Designing a nanobody against a bacterial DUF86 domain-containing protein

The target is a bacterial DUF86 domain-containing protein: MKDLLCEYYKNLVQSIQWLEKSFQRCQGIAPDSEENIEKLETFAARFSRSVDILINKFLRSLDLAELESVERRLDSVIRAEKRGFVENYEELIELKNLRNELAHEYLEELFLQKIALVEEYSKKLFQIVQRIDWYMKNSNFCE

The starting nanobody, numbered sequentially along its chain, is: EVQLVESGGGVVQPGGSLRLSCVASRITYPLIMMAWYRQTPGNQRDWLATILSSGYPYYADSVKGRFTVSRDNAKNTVYLQMNSLRPEDTALYYCRDLANDYWGQGTLVTVSS

Predicted structure:
Amino acid sequence: MKDLLCEYYKNLVQSIQWLEKSFQRCQGIAPDSEENIEKLETFAARFSRSVDILINKFLRSLDLAELESVERRLDSVIRAEKRGFVENYEELIELKNLRNELAHEYLEELFLQKIALVEEYSKKLFQIVQRIDWYMKNSNFCE
Amino acid sequence: EVQLVESGGGVVQPGGSLRLSCVASRITYPLIMMAWYRQTPGNQRDWLATILSSGYPYYADSVKGRFTVSRDNAKNTVYLQMNSLRPEDTALYYCRDLANDYWGQGTLVTVSS
């Protein structure tokens, strides 16, 4: 339990470091060349990976390590709010919804609409993971 | 709310060096992505450098090779080492928390003979 939690925590932090690189590289660029489109696609993919690790792996494994019920996935996001990771658990639902939409987009116009949200939601994701990092460093889970 | 305070500005001759500091206080979170900007009168702020939470740096072409950004997470501080200073580096220098969009008040650097 704690070994898996610590693995997911480290994977989450590492995924955020890669997302930060894309966030920086995609500042002020437009989808006006193949190179820029590839940067934007990488940005969306890294965002999606980080959301997946956060919601489907880290939060669930933290619940298990703290002996919480994991019967409903909504309970994990509600607990994230109670733990102080987000101000409102609906922010986590919004992140998951954008990740799911990105996985299904195939039309360039719709993808580009969603990519504008990736920058905004990445800021929320950075803030959430900052709070998680603080929480984990003040615990004894991953000494 | 986070408060960012820059320091280390001053007057220096061309070719000289300065080290700027940006100290974060009132933090409920560790520092993450931090950036340095500068502004001359009548102009918008120009991006100079970003340091990622990992310590990985990025630089604008105008300062690459002369400026170095670094961080000390234990002190919640980001530094900008500025070498080979030129008169066109004269500006008000700001640090910024990129994820939360907080800015410091700025520290003045003057490069003059």
């Amino acid at each position: 339990m704690k070994d898996l939690l610590c693995e997911y925590y480290k994977n989450l932090v590492q995924s955020i470091q890669w997302l930060e690189k894309s966030f920086q590289r995609c500042q002020g660029i437009a989808p006006d060349s193949e190179e820029n489109i590839e940067k934007l696609e990488t940005f969306a993919a890294r965002f999606s990976r980080s959301v997946d690790i956060l919601i489907n792996k880290f939060l669930r494994s933290l619940d298990l390590a703290e002996l919480e019920s994991v019967e409903r996935r909504l309970d994990s996001v509600i607990r994230a709010e109670k733990r102080g990771f987000v101000e409102n658990y609906e922010e986590l639902i919004e992140l998951k919804n954008l990740r799911n939409e990105l996985a299904h987009e195939y039309l360039e116009e719709l993808f580009l609409q969603k990519i504008a949200l990736v920058e905004e939601y990445s800021k929320k994701l950075f803030q959430i993971v900052q709070r998680i990092d603080w929480y984990m460093k003040n615990s004894n889970f991953c000494e | 709310e986070v408060q960012l305070v820059e320091s280390g500005g001053g007057v220096v001759q061309p070719g000289g060096s300065l080290r700027l500091s940006c100290v974060a206080s009132r933090i409920t979170y560790p520092l993450i992505m931090m950036a340095w900007y500068r502004q001359t009168p009548g102009n918008q702020r120009d991006w100079l450098a970003t340091i990622l939470s990992s310590g990985y740096p990025y630089y604008a072409d105008s300062v690459k090779g002369r400026f170095t950004v670094s961080r000390d997470n234990a002190k919640n501080t980001v530094y900008l080492q500025m070498n080979s200073l030129r008169p066109e580096d004269t500006a008000l220098y700001y640090c910024r928390d990129l994820a939360n969009d907080y800015w410091g008040q700025g520290t003045l650097v003057t490069v003059s003979s």

All structures and effects described here come from a prediction model rather than measurement, and real binding may differ.

Step 1. Q: The binder's Ser53, in CDR2, hydrogen bonds to target Glu20 through both side chain and backbone. What happens on swapping serine 53 to glycine? A: The swap is expected to hurt badly. No reliable binding pose emerges, probably because glycine removes the hydroxyl that meets Glu20 and loosens the loop.

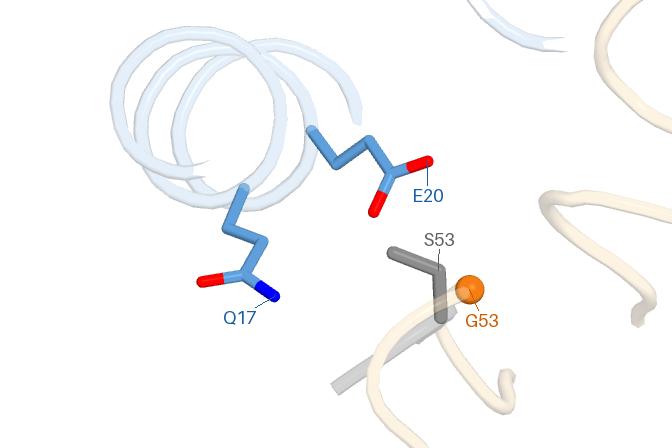
Serine 53 (gray) to glycine (orange), with target Gln17 and Glu20 in blue. Throughout, dashed lines are the polar contacts of just the one model drawn; the text counts only contacts that most of the models share.

Step 2. Q: In CDR1, Met33 rests against target Glu20, Phe23 and Phe126. How does methionine 33 to aspartate fare? A: It is expected to hurt greatly. The nanobody cannot be placed with confidence, and a short, negative side chain seems ill suited to two aromatic rings and another acid.

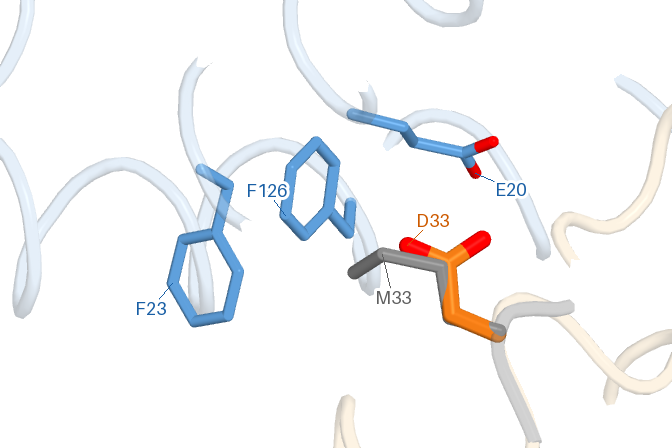
Methionine 33 to aspartate, overlaid on the parent pose, with target Glu20, Phe23 and Phe126.

Step 3. Q: Thr50 in CDR2 lies against target Gln24 and hydrogen bonds to it. What about threonine 50 to leucine? A: Expect this to hurt severely. The predicted arrangement becomes uncertain, plausibly because leucine adds bulk and its side chain cannot hydrogen bond.

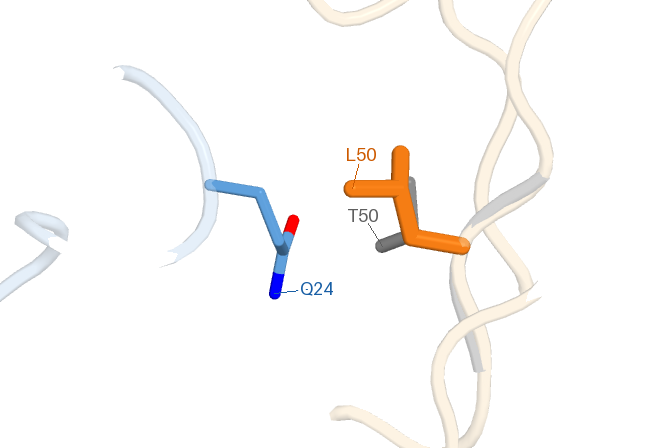
Threonine 50 to leucine, overlaid on the parent pose, with target Gln24.

Step 4. Q: Leu98 in CDR3 only grazes target Gln24 and Lys123. What does leucine 98 to valine do? A: It is expected to help, and Val98 joins the parent sequence, the design on which swaps are made. Valine settles against target Phe23, suggesting that a more compact hydrophobic group fits better beside this ring.

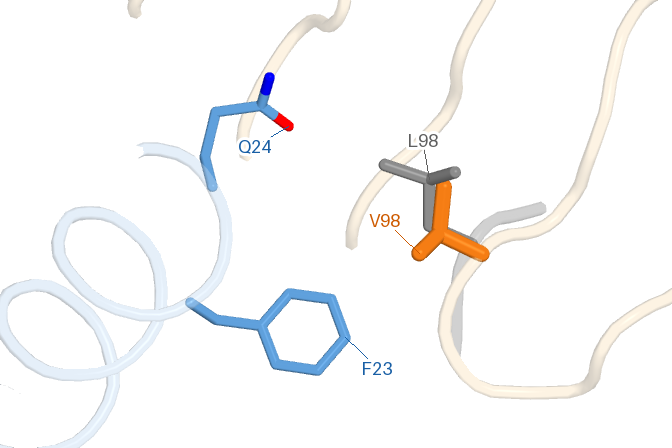
Leucine 98 to valine, with target Phe23 and Gln24.

Step 5. Q: Asp101 in CDR3 forms a salt bridge with target Lys123. What follows from aspartate 101 to glycine? A: The change is expected to hurt a great deal. No dependable pose remains, which suggests that the charge pair helps anchor CDR3, though added flexibility could also matter.

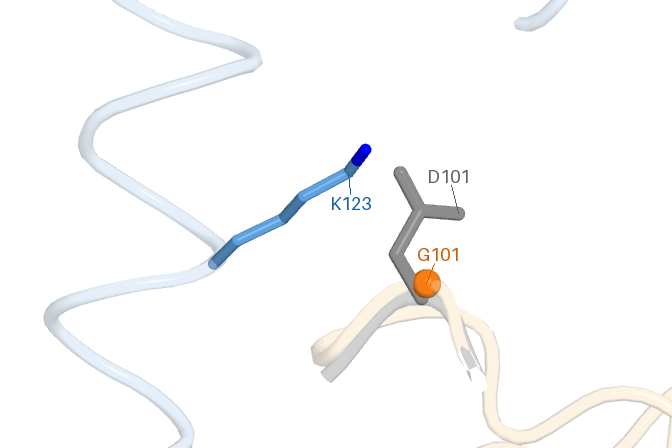
Aspartate 101 to glycine, overlaid on the parent pose, with target Lys123.

Step 6. Q: What does methionine 33 to glutamine do where the binder meets target Glu20, Phe23 and Phe126? A: It is expected to hurt badly. The pose shifts, Gln33 keeps only the Glu20 contact, and binder Asp101 loses its salt bridge to target Lys123. Glutamine has a similar length, so its polar tip is the likely problem beside the rings.

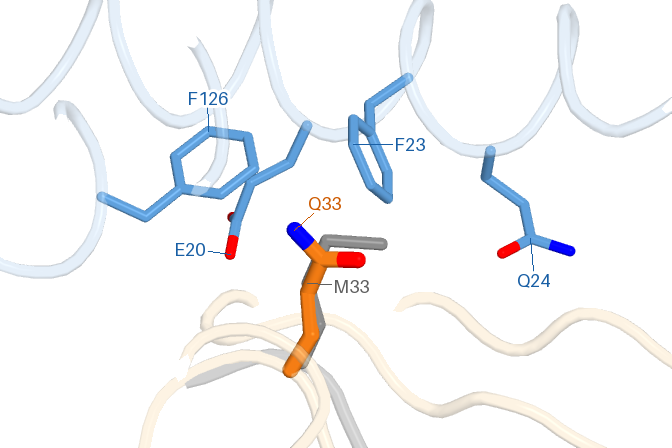
Methionine 33 to glutamine, with target Glu20, Phe23, Gln24 and Phe126.

Step 7. Q: Ala99 in CDR3 touches target Phe126, and its backbone hydrogen bonds to target Gln127. How about alanine 99 to glutamate? A: This swap is expected to hurt severely. The model finds no convincing complex, perhaps because a long, charged group cannot fit where a methyl meets the ring.

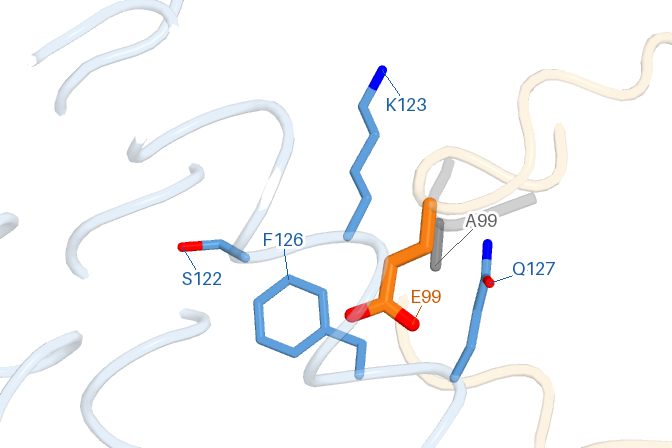
Alanine 99 to glutamate, overlaid on the parent pose, with target Ser122, Lys123, Phe126 and Gln127.

Step 8. Q: Binder Met33 contacts the target's acidic Glu20 as well as Phe23 and Phe126. What comes of methionine 33 to lysine? A: Lysine is expected to hurt greatly, and it leaves no trustworthy pose. It could in principle pair with Glu20, but burying a charge against the rings probably costs more.

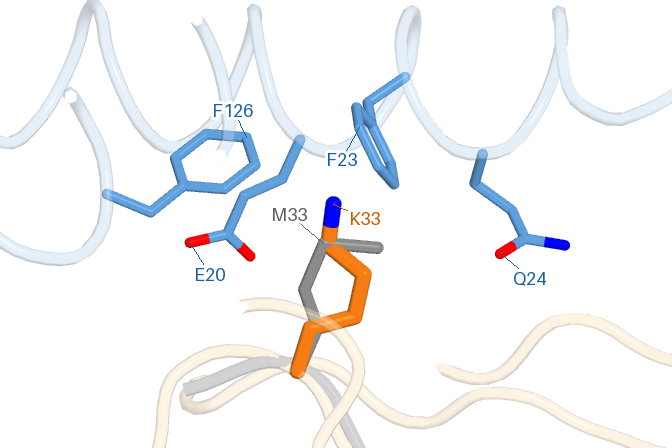
Methionine 33 to lysine, overlaid on the parent pose, with target Glu20, Phe23, Gln24 and Phe126.

Step 9. Q: Leu52 in CDR2 leans on target Glu20 and Lys21. What is the effect of leucine 52 to phenylalanine? A: Expect it to hurt a lot. The binder's placement becomes unreliable. Both side chains are hydrophobic, so the ring's size or shape may be responsible.

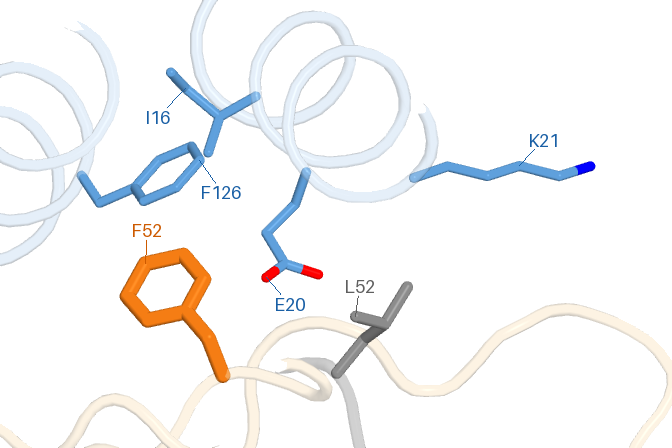
Leucine 52 to phenylalanine, with target Ile16, Glu20, Lys21 and Phe126.

Step 10. Q: Ser54 in CDR2 just brushes target Gln17. How does serine 54 to aspartate turn out? A: The swap is expected to help, so the parent sequence now carries Asp54 alongside Val98. The new carboxylate forms a salt bridge with target Lys21, which likely turns a nearly idle position into a useful one.

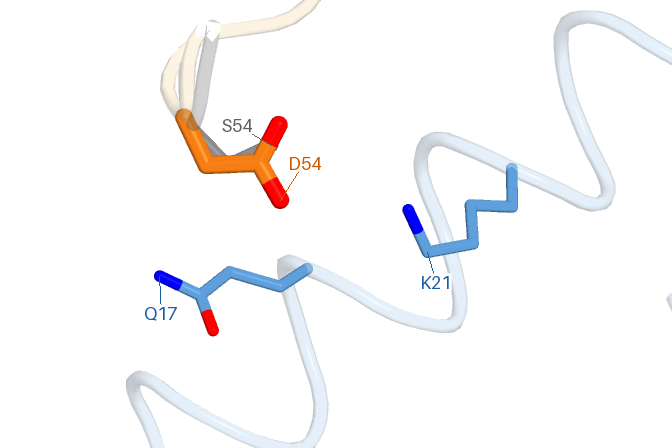
Serine 54 to aspartate, with target Gln17 and Lys21.

Step 11. Q: With binder Met33 nestled among target Glu20, Phe23 and Phe126, what does methionine 33 to tyrosine bring? A: It is expected to hurt badly. The nanobody adopts a different pose, with Tyr33 against target Gln130, Asp133 and Trp134, hydrogen bonding to Asp133 and the Trp134 backbone. The original site may be unable to hold a rigid, hydroxyl-tipped ring.

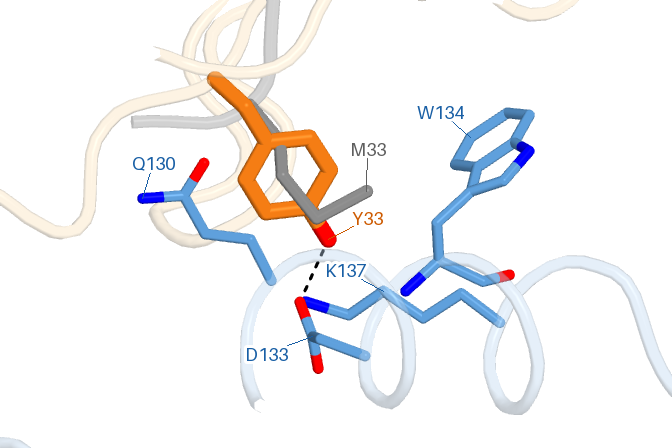
Methionine 33 to tyrosine, with the earlier binder overlaid on the new pose, beside target Gln130, Asp133, Trp134 and Lys137.

Step 12. Q: Tyr58 in CDR2 sits against target Gln24. What happens with tyrosine 58 to serine? A: This is expected to hurt greatly. Ser58 still touches Gln24, binder Ile32 gains contact with target Glu20, and binder Asn100 gains a hydrogen bond to target Gln130. These contacts do not explain the result, though losing the ring's broad surface might.

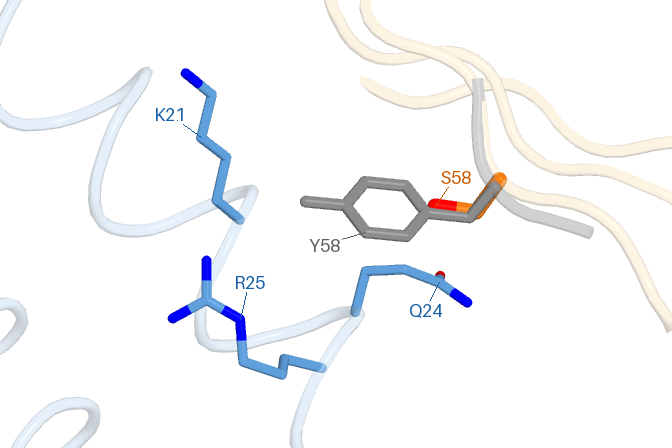
Tyrosine 58 to serine, with target Lys21, Gln24 and Arg25.

Step 13. Q: Binder Thr50 both touches and hydrogen bonds to target Gln24. How does threonine 50 to glutamate compare? A: Glutamate is expected to hurt severely. It stays against Gln24 without the hydrogen bond, while binder Asn100 gains one to target Gln130. Together with the leucine result, this suggests a need for a small hydrogen-bonding side chain.

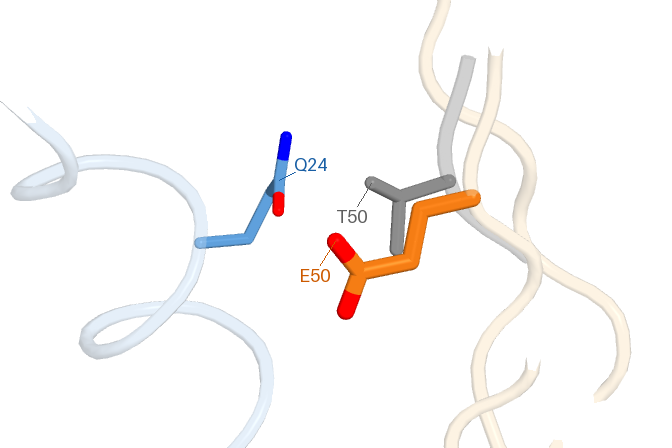
Threonine 50 to glutamate, with target Gln24.

Step 14. Q: Binder Asp54 pairs with target Lys21. What results from aspartate 54 to proline? A: Expect the swap to hurt badly, with no credible pose predicted. The charge is gone, but the original serine held a pose without it, so proline probably also distorts the loop.

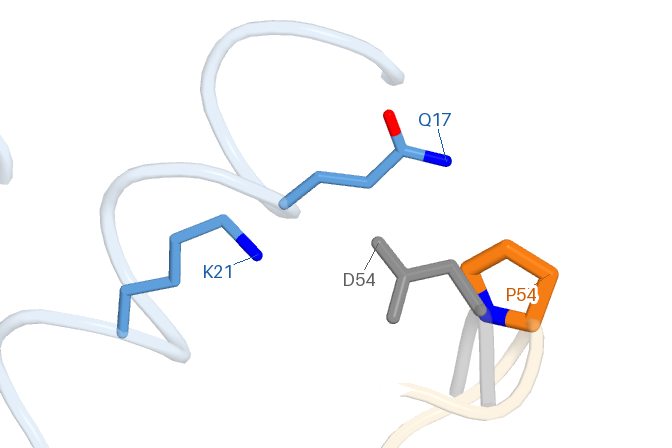
Aspartate 54 to proline, overlaid on the parent pose, with target Gln17 and Lys21.

Step 15. Q: Binder Ser53 holds target Glu20 through side-chain and backbone hydrogen bonds. What about serine 53 to arginine? A: It is expected to hurt. A salt bridge to Glu20 replaces those bonds, and binder Asp101 loses its bridge to target Lys123. Serine's close hydrogen bonding may position the nanobody better than a long, flexible charge does.

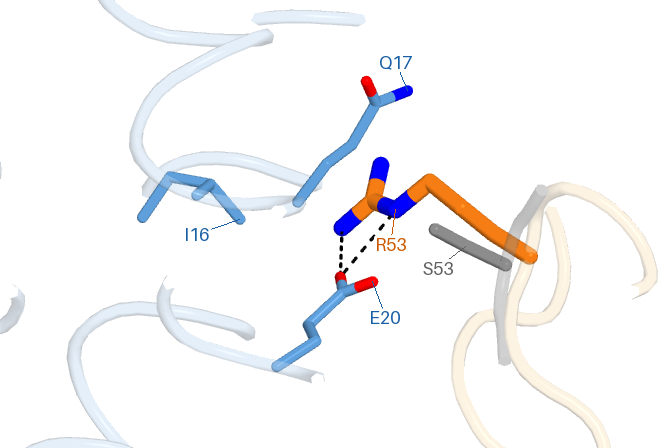
Serine 53 to arginine, with target Ile16, Gln17 and Glu20.

Step 16. Q: Binder Val98 rests on target Phe23. What does valine 98 to aspartate do? A: The change is expected to hurt a great deal. The complex is no longer predicted confidently, likely because a carboxylate gains little from shedding water beside a phenyl ring.

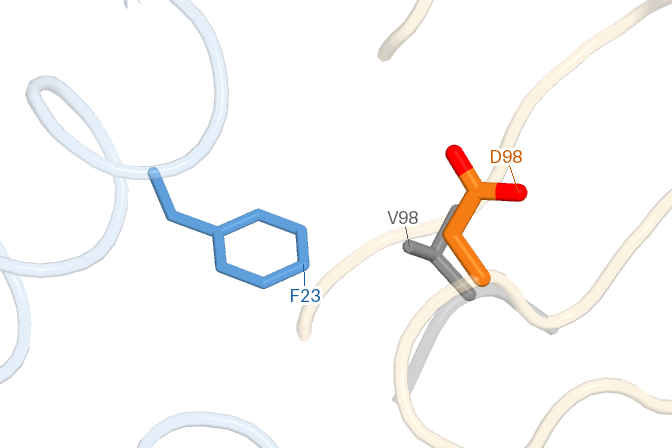
Valine 98 to aspartate, overlaid on the parent pose, with target Phe23.

Step 17. Q: In the parent sequence, the backbone of CDR1's Pro30 hydrogen bonds to target Gln130. How does proline 30 to serine fare? A: Serine is expected to help, and it is kept. It retains that bond, adds a backbone-to-backbone one with Gln130, touches target Asp133, and hydrogen bonds to Asp133 and the backbone of target Trp134. The new hydroxyl and freed backbone NH probably account for the benefit. Elsewhere, binder Tyr29 leaves Trp134, while binder Ile32 and Asn100 gain the same contacts as in step 12, where they were not enough to help.

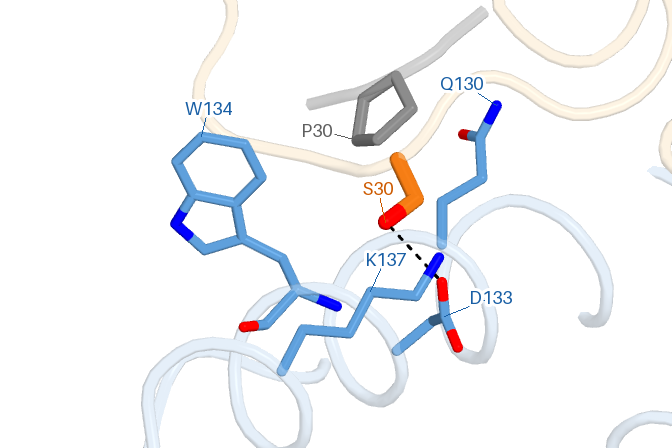
Proline 30 to serine, with target Gln130, Asp133, Trp134 and Lys137.

The best design combines leucine 98 to valine, serine 54 to aspartate and proline 30 to serine. It is predicted to be far better than the start, with a confidently modelled interface: EVQLVESGGGVVQPGGSLRLSCVASRITYSLIMMAWYRQTPGNQRDWLATILSDGYPYYADSVKGRFTVSRDNAKNTVYLQMNSLRPEDTALYYCRDVANDYWGQGTLVTVSS

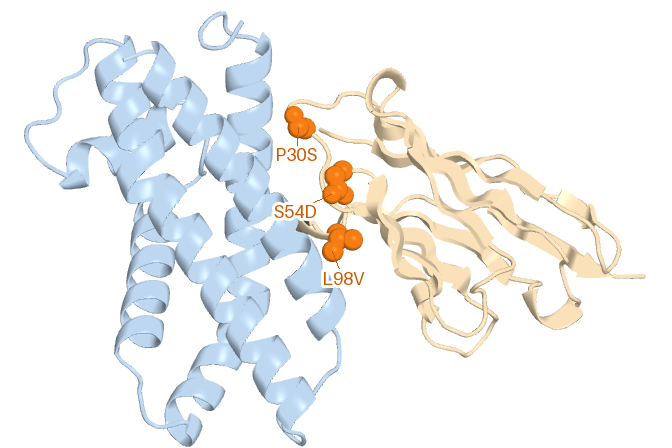
The final complex, with the target pale blue, the binder pale orange and the side chains that differ from the start as orange spheres.

On this helical surface, the predictions favor a hydrophobic center, with binder Met33, Val98 and Ala99 covering target Phe23 and Phe126. Position 33 appears to need a flexible, nonpolar side chain, and position 98 a compact one.

Around that center, they favor small hydroxyl-bearing binder residues: Ser53 for target Glu20, Thr50 for target Gln24, and Ser30 for target Gln130, Asp133 and Trp134. Binder Asp54 and Asp101 complement target Lys21 and Lys123, while binder Leu52 and Tyr58 look worth keeping, although each faces only one alternative here.

The predictions argue against charged or polar groups beside the target's phenylalanines, extra bulk at binder positions 50, 52 and 53, glycine at 53 or 101, and proline at 54.